The target is YgiN, a quinol monooxygenase from Pseudonocardia endophytica. The site addressed here is a stretch of helices and the strand that follows them, and the binder is a nanobody of 122 residues.

Target sequence: MVARYRTAPADADDVARLLVDYAPQVRDEPGCVSFVAARSPDDPASFVLLEHYRDQSAFDQHVNSEHYAAVARDKIRPLLTERAVEFYDTVE

Starting binder: QVQLVESGGGVVQAGGSLRLSCAASGSDFIILEAAWYRQAPGNVRRLVAAIRSRSNNTNYEDSVRGRFTISRDNAENTVSLQMNSLKPEDTAIYYCNVNVYLLDPNIIDMSWGQGTQVTVSS

Predicted complex (target, then binder):
């Protein structure tokens, strides 16, 4: 899946720091294949997250995790002006 | 896109009650998660309460637990926050937030309400 975040300019550095804290916790999930958070060099308030979970059950466990609630929902989301998620199947 | 209409804010005396309502409308969507956030002057927006549609799991900020209740009505796509035993420190702008699954073009999208003022006088 691909998640796209936008923040107010003043909040962008805080979101980047929160993503640095959050990413290892997601990668430790048994169902997480990969998790990469990237920040646009041309628009520092714009982020993309490249997330790969083994299956729907793994994704459901991700959104039900304590770190999803404590960091993504409680700390990151209130700083986001935009959030969109697009779903993809891997070609292999 | 999902549009949110918030209502129920106002001025109330300490110890009083208010019920906030957030109605979601739009083309073909399913609410996955709904929440209320609040922002006091000079502060960041903070979670107050959240509810997940599939599990009906609720979560509350510690300072409101036992006083506030989040609920939803799937038939009307409405999320409510019952606020009891209100205190002056509850004074803030309250924002409804939803994350919805849009069936066309098959994405998750986040929406904020415009906010409703809650003022608790001592």

Numbering runs sequentially along each chain rather than following an antibody scheme. All structures and binding effects are computed estimates, and none has been tested experimentally. Each candidate is made from and compared with the baseline, the best design up to that point.

## Candidate 1

In N99F+I108P, both mutations fall in CDR3. N99 hydrogen-bonds to target R83, while I108 pairs its backbone with target V85 and rests against V85 and F87. The variant is predicted to lose much of its affinity. It cannot be placed reliably on the target, plausibly because proline lacks the amide hydrogen used in strand pairing and phenylalanine cannot replace the polar contact.

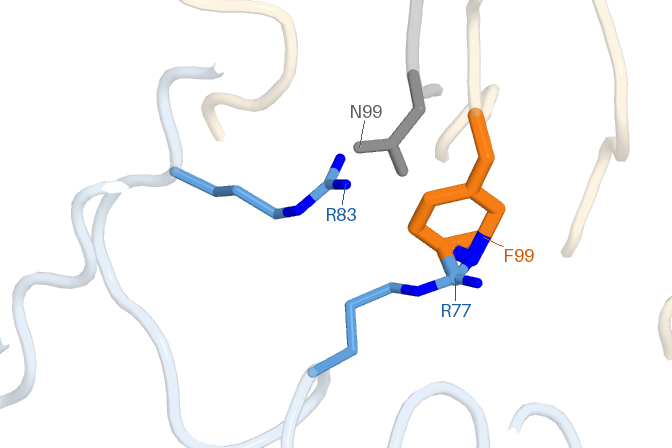
N99F beside target R77 and R83, with the old side chain gray, the new one orange and target residues blue. Throughout, dashed lines are the polar contacts of just the one model drawn; the text follows the consensus of the predictions, so the two can differ.

## Candidate 2

A50G+N59Y+I108T+M110I alters the CDR2 residues A50 and N59, which contact target R73, together with I108 and M110. M110 pairs with the backbone of target R83 and lies against R77, L80, E82 and R83. As a result, predicted affinity falls sharply. The binding mode is uncertain, and the shorter isoleucine and more polar threonine may cover the strand poorly.

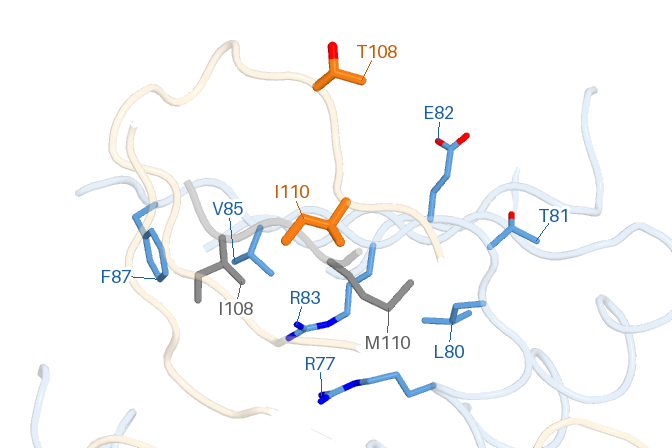
M110I and I108T, overlaid on the baseline pose, near target R77, L80, R83, V85 and F87.

## Candidate 3

R54Y+I107V changes R54 in CDR2, which forms a salt bridge with target D60, and I107 in CDR3, which leans on target E86. Modeled binding is weaker than that of the baseline. V107 still meets E86, but Y54 makes no lasting contact, so the missing charge pair is the likelier cause.

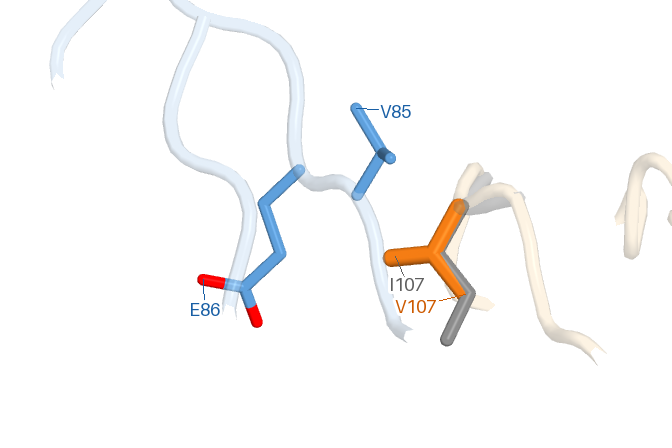
I107V beside target V85 and E86.

## Candidate 4

R52K+R54K replaces two CDR2 arginines. R54 pairs with target D60, while R52 hydrogen-bonds to target N64 and the V63 backbone, close to the like-charged R73. The mutations yield a looser binder in the model. K52 keeps the hydrogen bonds, but K54 does not hold D60, suggesting that positive charge alone cannot substitute for arginine's reach and shape.

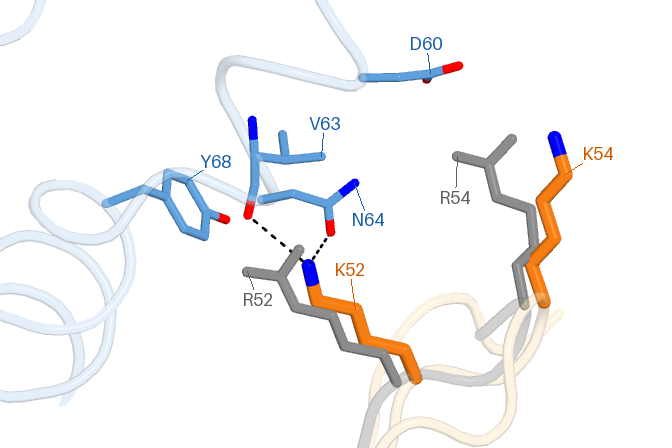
R52K and R54K among target D60, V63, N64 and Y68.

## Candidate 5

R54Y+D109Y again changes the partner of target D60, along with D109 in CDR3, which only grazes target R83 and A84. The variant loses predicted affinity. Y109 remains peripheral and Y54 is disengaged, which again points to the lost salt bridge.

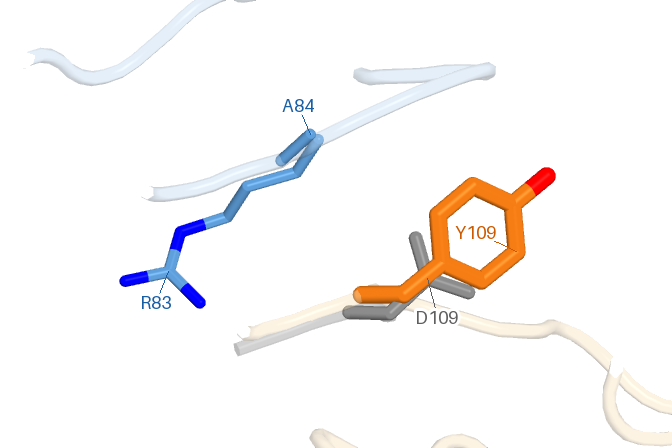
D109Y beside target R83 and A84.

## Candidate 6

E33Q+I107V+I108L+M110Y changes E33 in CDR1, which forms a salt bridge with target R77, and three CDR3 residues lining the target strand. A large amount of computed affinity is lost. No dependable arrangement emerges, and either the neutralized charge or the reshaped hydrophobic surface could be responsible.

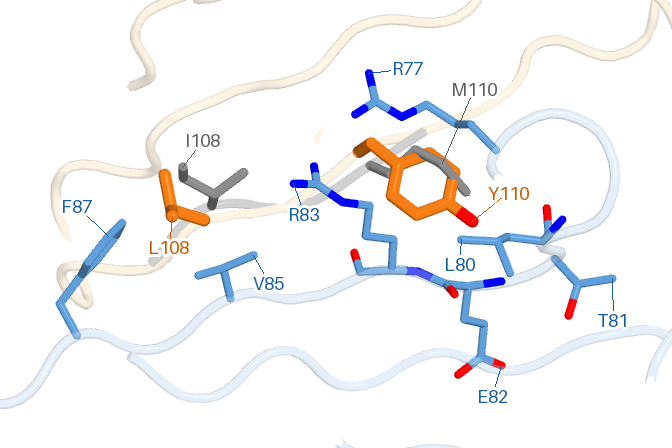
I108L and M110Y, overlaid on the baseline pose, near target R77, L80, R83, V85 and F87.

## Candidate 7

E33K+R52N+I108T+D109E alters the binder's contacts with target R77, V63 and N64, and V85 and F87, as well as the marginal D109. Predicted binding is far weaker than the baseline's. The model settles on no clear complex. Lysine at 33 would face target arginines and probably be repelled, although its effect is not isolated.

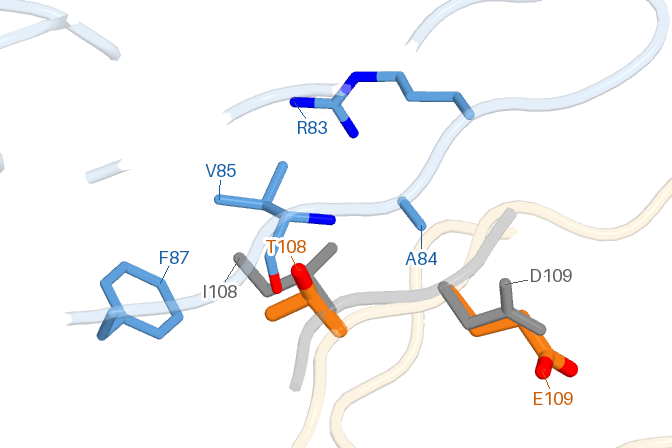
I108T and D109E, overlaid on the baseline pose, near target R83, A84, V85 and F87.

## Candidate 8

E33Y+R52L replaces the charged residues that engage target R77 and the V63–N64 region. The pair yields a much looser predicted binder. The nanobody docks differently, with Y33 hydrogen-bonding to target D14 and touching R17, L18 and K75, and L52 against target K75, P78 and L79. The original polar contacts may therefore help set its orientation.

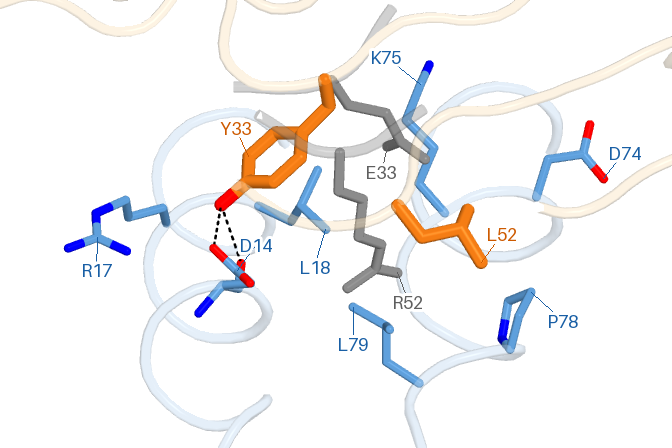
E33Y and R52L, with the old binder overlaid on the variant's pose, near target D14, R17, L18, K75, P78 and L79.

## Candidate 9

A50L+N99Q enlarges A50, which sits against target R73, and N99, which hydrogen-bonds to target R83. The variant is expected to lose affinity. Q99 retains the bond, but L50 hardly meets R73. Binder R52 loses its bond to target V63, while N59 and I108 fit less closely against target R73 and V85, suggesting that the added bulk displaces the binder.

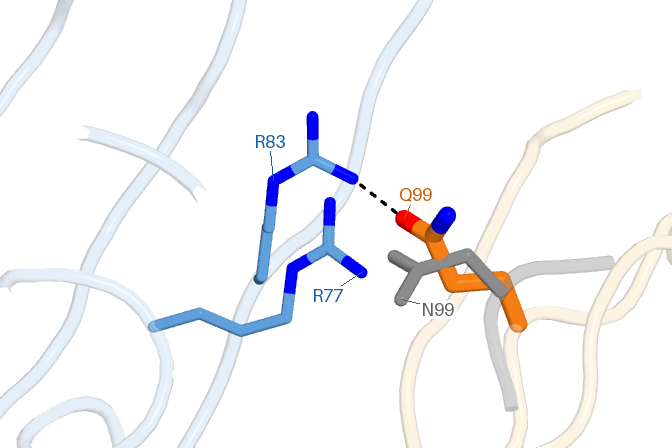
N99Q beside target R77 and R83.

## Candidate 10

R54H+I108F places rings at the positions contacting target D60 and target V85 and F87. Predicted affinity drops steeply as a result. The complex is too uncertain to assign contacts, but mostly neutral histidine is a poor salt-bridge partner, and phenylalanine may fit the strand less well.

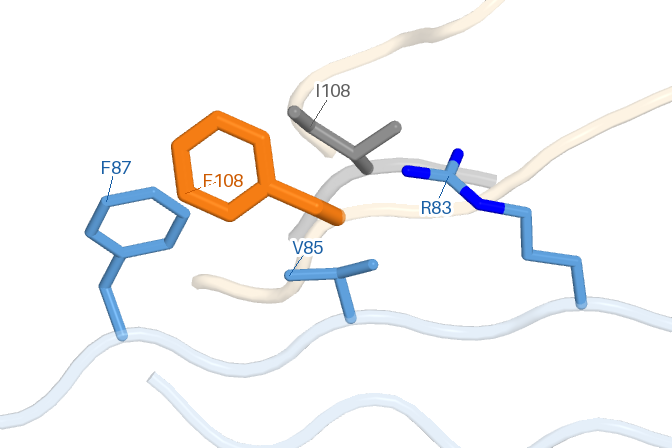
I108F beside target R83, V85 and F87.

## Candidate 11

E33Q+R54T+N99G+D109T changes the partners of target R77, D60 and R83, plus the peripheral D109. Computed binding is much weaker than that of the baseline. No trustworthy placement is found, perhaps because several polar anchors disappear together.

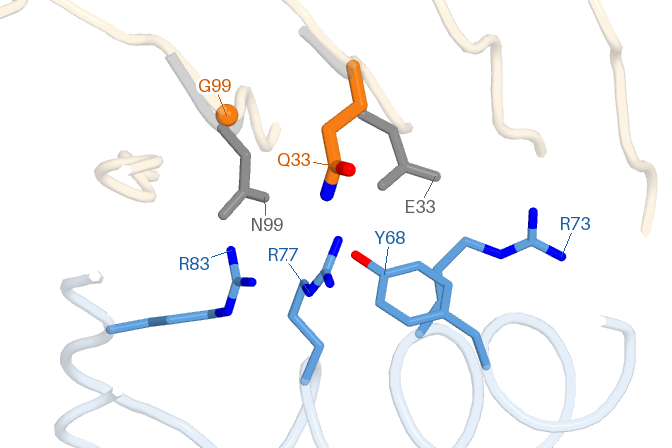
E33Q and N99G, overlaid on the baseline pose, near target Y68, R73, R77 and R83.

## Candidate 12

N57K+D109L changes N57 in CDR2, which has no persistent target contact, and D109, at the fringe of target R83 and A84. The mutations yield a tighter predicted binder, and both enter the baseline. L109 now rests on A84, while K57 remains free. Leucine plausibly suits this small nonpolar patch, which tyrosine did not engage, although a contribution from K57 cannot be excluded.

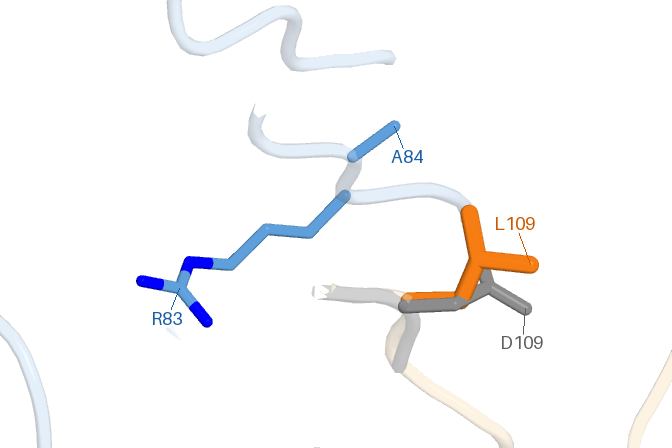
D109L beside target R83 and A84.

## Candidate 13

R52M+V100S+L102D+I107T changes R52, which in this baseline touches target V63 and bonds to its backbone, and I107, which leans on target E86. V100 and L102 in CDR3 do not engage the target. The variant gains predicted affinity, and all four mutations are carried forward. M52 keeps the nonpolar contact with V63, T107 only brushes V85 and E86, and S100 and D102 remain unengaged. Removing a positive charge near target R73 may help, but the credit cannot be apportioned.

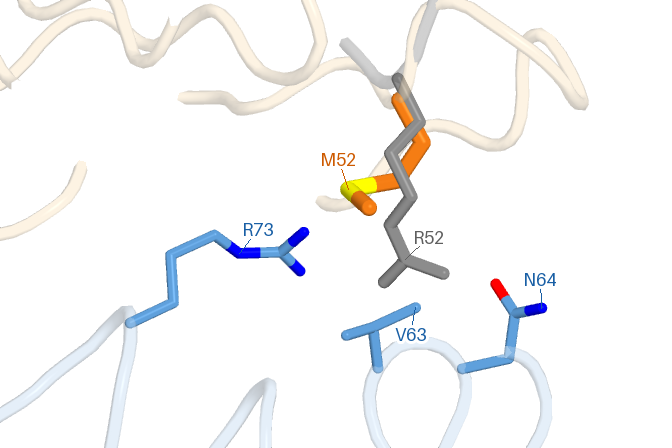
R52M among target V63, N64 and R73.

## Candidate 14

D28A+N99H+D104E+N106K changes two noncontacting residues, D28 in CDR1 and D104 in CDR3, along with N99, bonded to target R83, and N106, whose backbone pairs with target F87. Much of the modeled affinity is lost. H99 keeps its bond and also touches target R77, but K106 loses the pairing. Binder L47 gains contact with target R73 as A50 loses it, and E33 leaves target Y68. The larger ring at 99 may disturb this region.

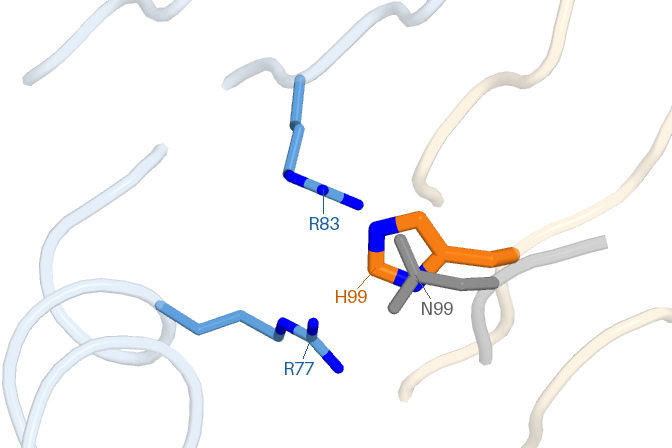
N99H beside target R77 and R83.

## Candidate 15

N97Y+N106Q changes N97 at the base of CDR3, which skims target R77, and N106, paired with target F87. Predicted binding is far weaker than the baseline's. Q106 preserves the pairing, and Y97 and framework Y37 both hydrogen-bond to R77. However, binder E33 again leaves target Y68, and L47 shifts from target D74 to R73. The new bonds may come at the expense of the surrounding fit.

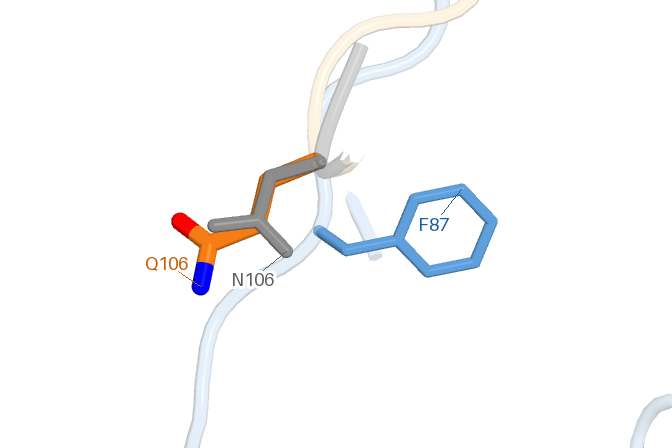
N106Q beside target F87.

## Candidate 16

I108F+L109I alters neighboring residues that cover target V85 and F87 and target A84, respectively. The pair yields a much looser binder in the model. F108 retains the strand contacts, but I109 loses A84, and binder E33 sits less closely against target Y68. Side-chain shape seems to matter here, although these contacts do not fully explain so large a loss.

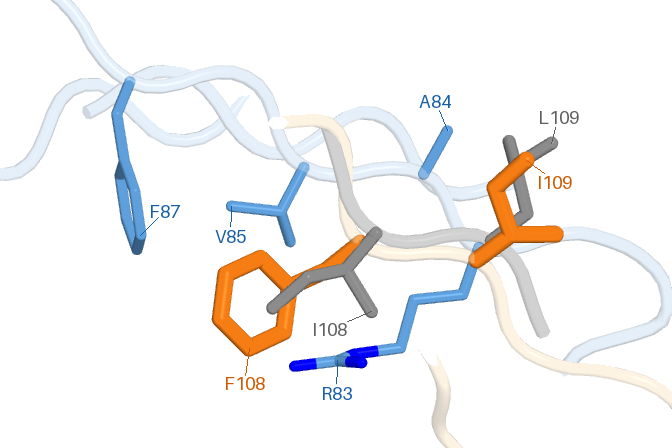
I108F and L109I along target R83, A84, V85 and F87.

## Candidate 17

S55T+D102L changes S55 in CDR2, at the edge of target N64, and restores leucine at the noncontacting position 102. The variant roughly keeps its predicted affinity, and the baseline stands. Neither position gains a contact, though binder T107 moves against target E86. This suggests that D102 contributed little to the earlier gain.

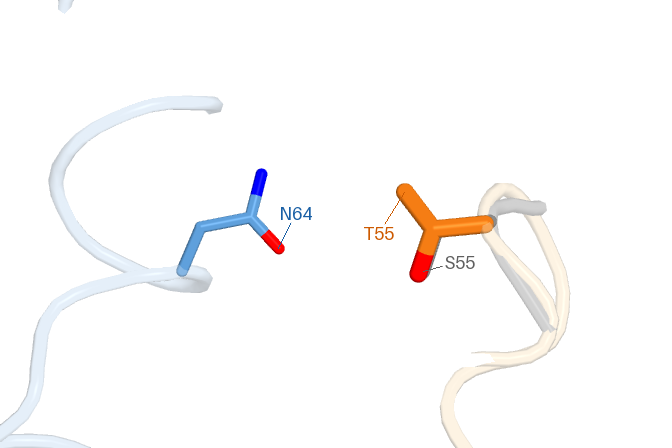
S55T beside target N64.

## Candidate 18

S55T+Y101W+D104E+N106G changes the marginal S55, the unengaged CDR3 residues Y101 and D104, and N106, paired with target F87. Computed affinity is neither appreciably gained nor lost, so none is retained. W101 reaches F87, while G106 gives up the pairing and T55 and E104 stay clear of the target. The new aromatic contact may offset the lost backbone bond.

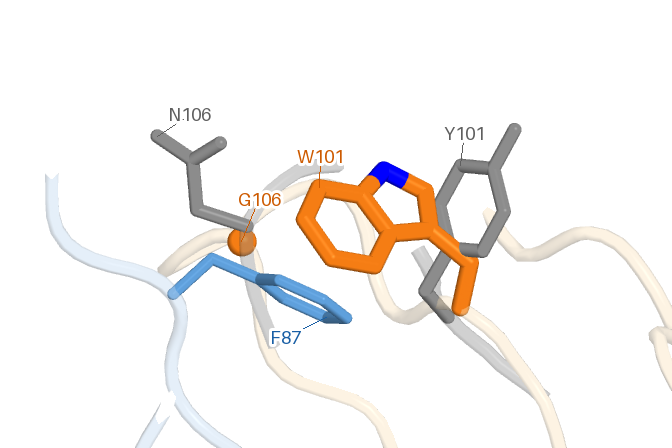
N106G and Y101W beside target F87.

## Candidate 19

L32V+N106G combines a change at L32 in CDR1, which has no regular target contact, with glycine at the position paired with target F87. Predicted binding is stronger than that of the baseline, and both mutations are kept. V32 remains out of contact and G106 only grazes F87, but binder Y101 now rests on that ring. Binder E33 adds a salt bridge with target R73, and K57 bonds to the backbone of target N64. The benefit appears indirect, perhaps from resettled loops, and neither mutation is tested alone.

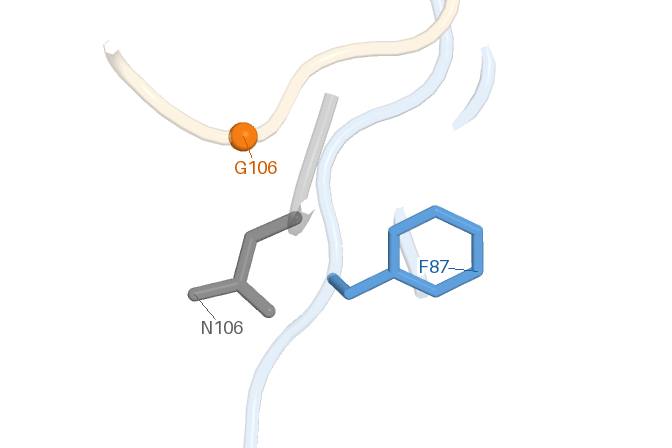
N106G beside target F87.

## Design and site

The best design is candidate 19, which carries L32V+R52M+N57K+V100S+L102D+N106G+I107T+D109L. Its interface is modeled with confidence, and it is predicted to bind far better than the starting nanobody.

Final binder: QVQLVESGGGVVQAGGSLRLSCAASGSDFIIVEAAWYRQAPGNVRRLVAAIMSRSNKTNYEDSVRGRFTISRDNAENTVSLQMNSLKPEDTAIYYCNVNSYDLDPGTILMSWGQGTQVTVSS

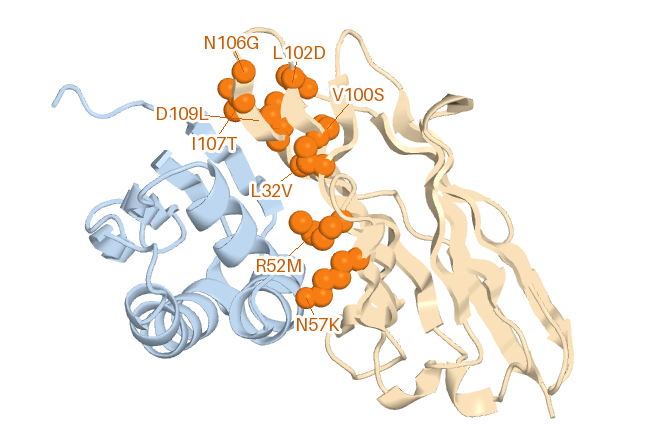
The final complex, with the target pale blue, the binder pale orange and side chains that differ from the start as orange spheres.

Along the target strand, the predictions favor backbone pairing of binder M110 and I108 with R83 and V85, supported by hydrophobic side chains of suitable shape. Methionine at 110 spans target R77 and L80 through R83, leucine at 109 covers A84, and isoleucine at 108 covers V85 and, with Y101, F87. The compact, polar N99 bonds to target R83.

On the helices, they favor an acidic residue at binder position 33, facing target R73, R77 and Y68, with a small A50 and polar N59 beside R73. Methionine at 52 suits target V63, and lysine at 57 reaches the N64 backbone. Framework Y37, R45 and W112 surround target P78, while L47 meets D74. Arginine at 54 is also worth keeping, since every candidate replacing it fares worse, although its salt bridge with target D60 is not among the final contacts.

The predictions disfavor removing the charge at binder position 33, replacing I108 or M110, and adding bulk at 50, 97 or 99. Because these mutations all occur in combinations, their individual costs remain inferred.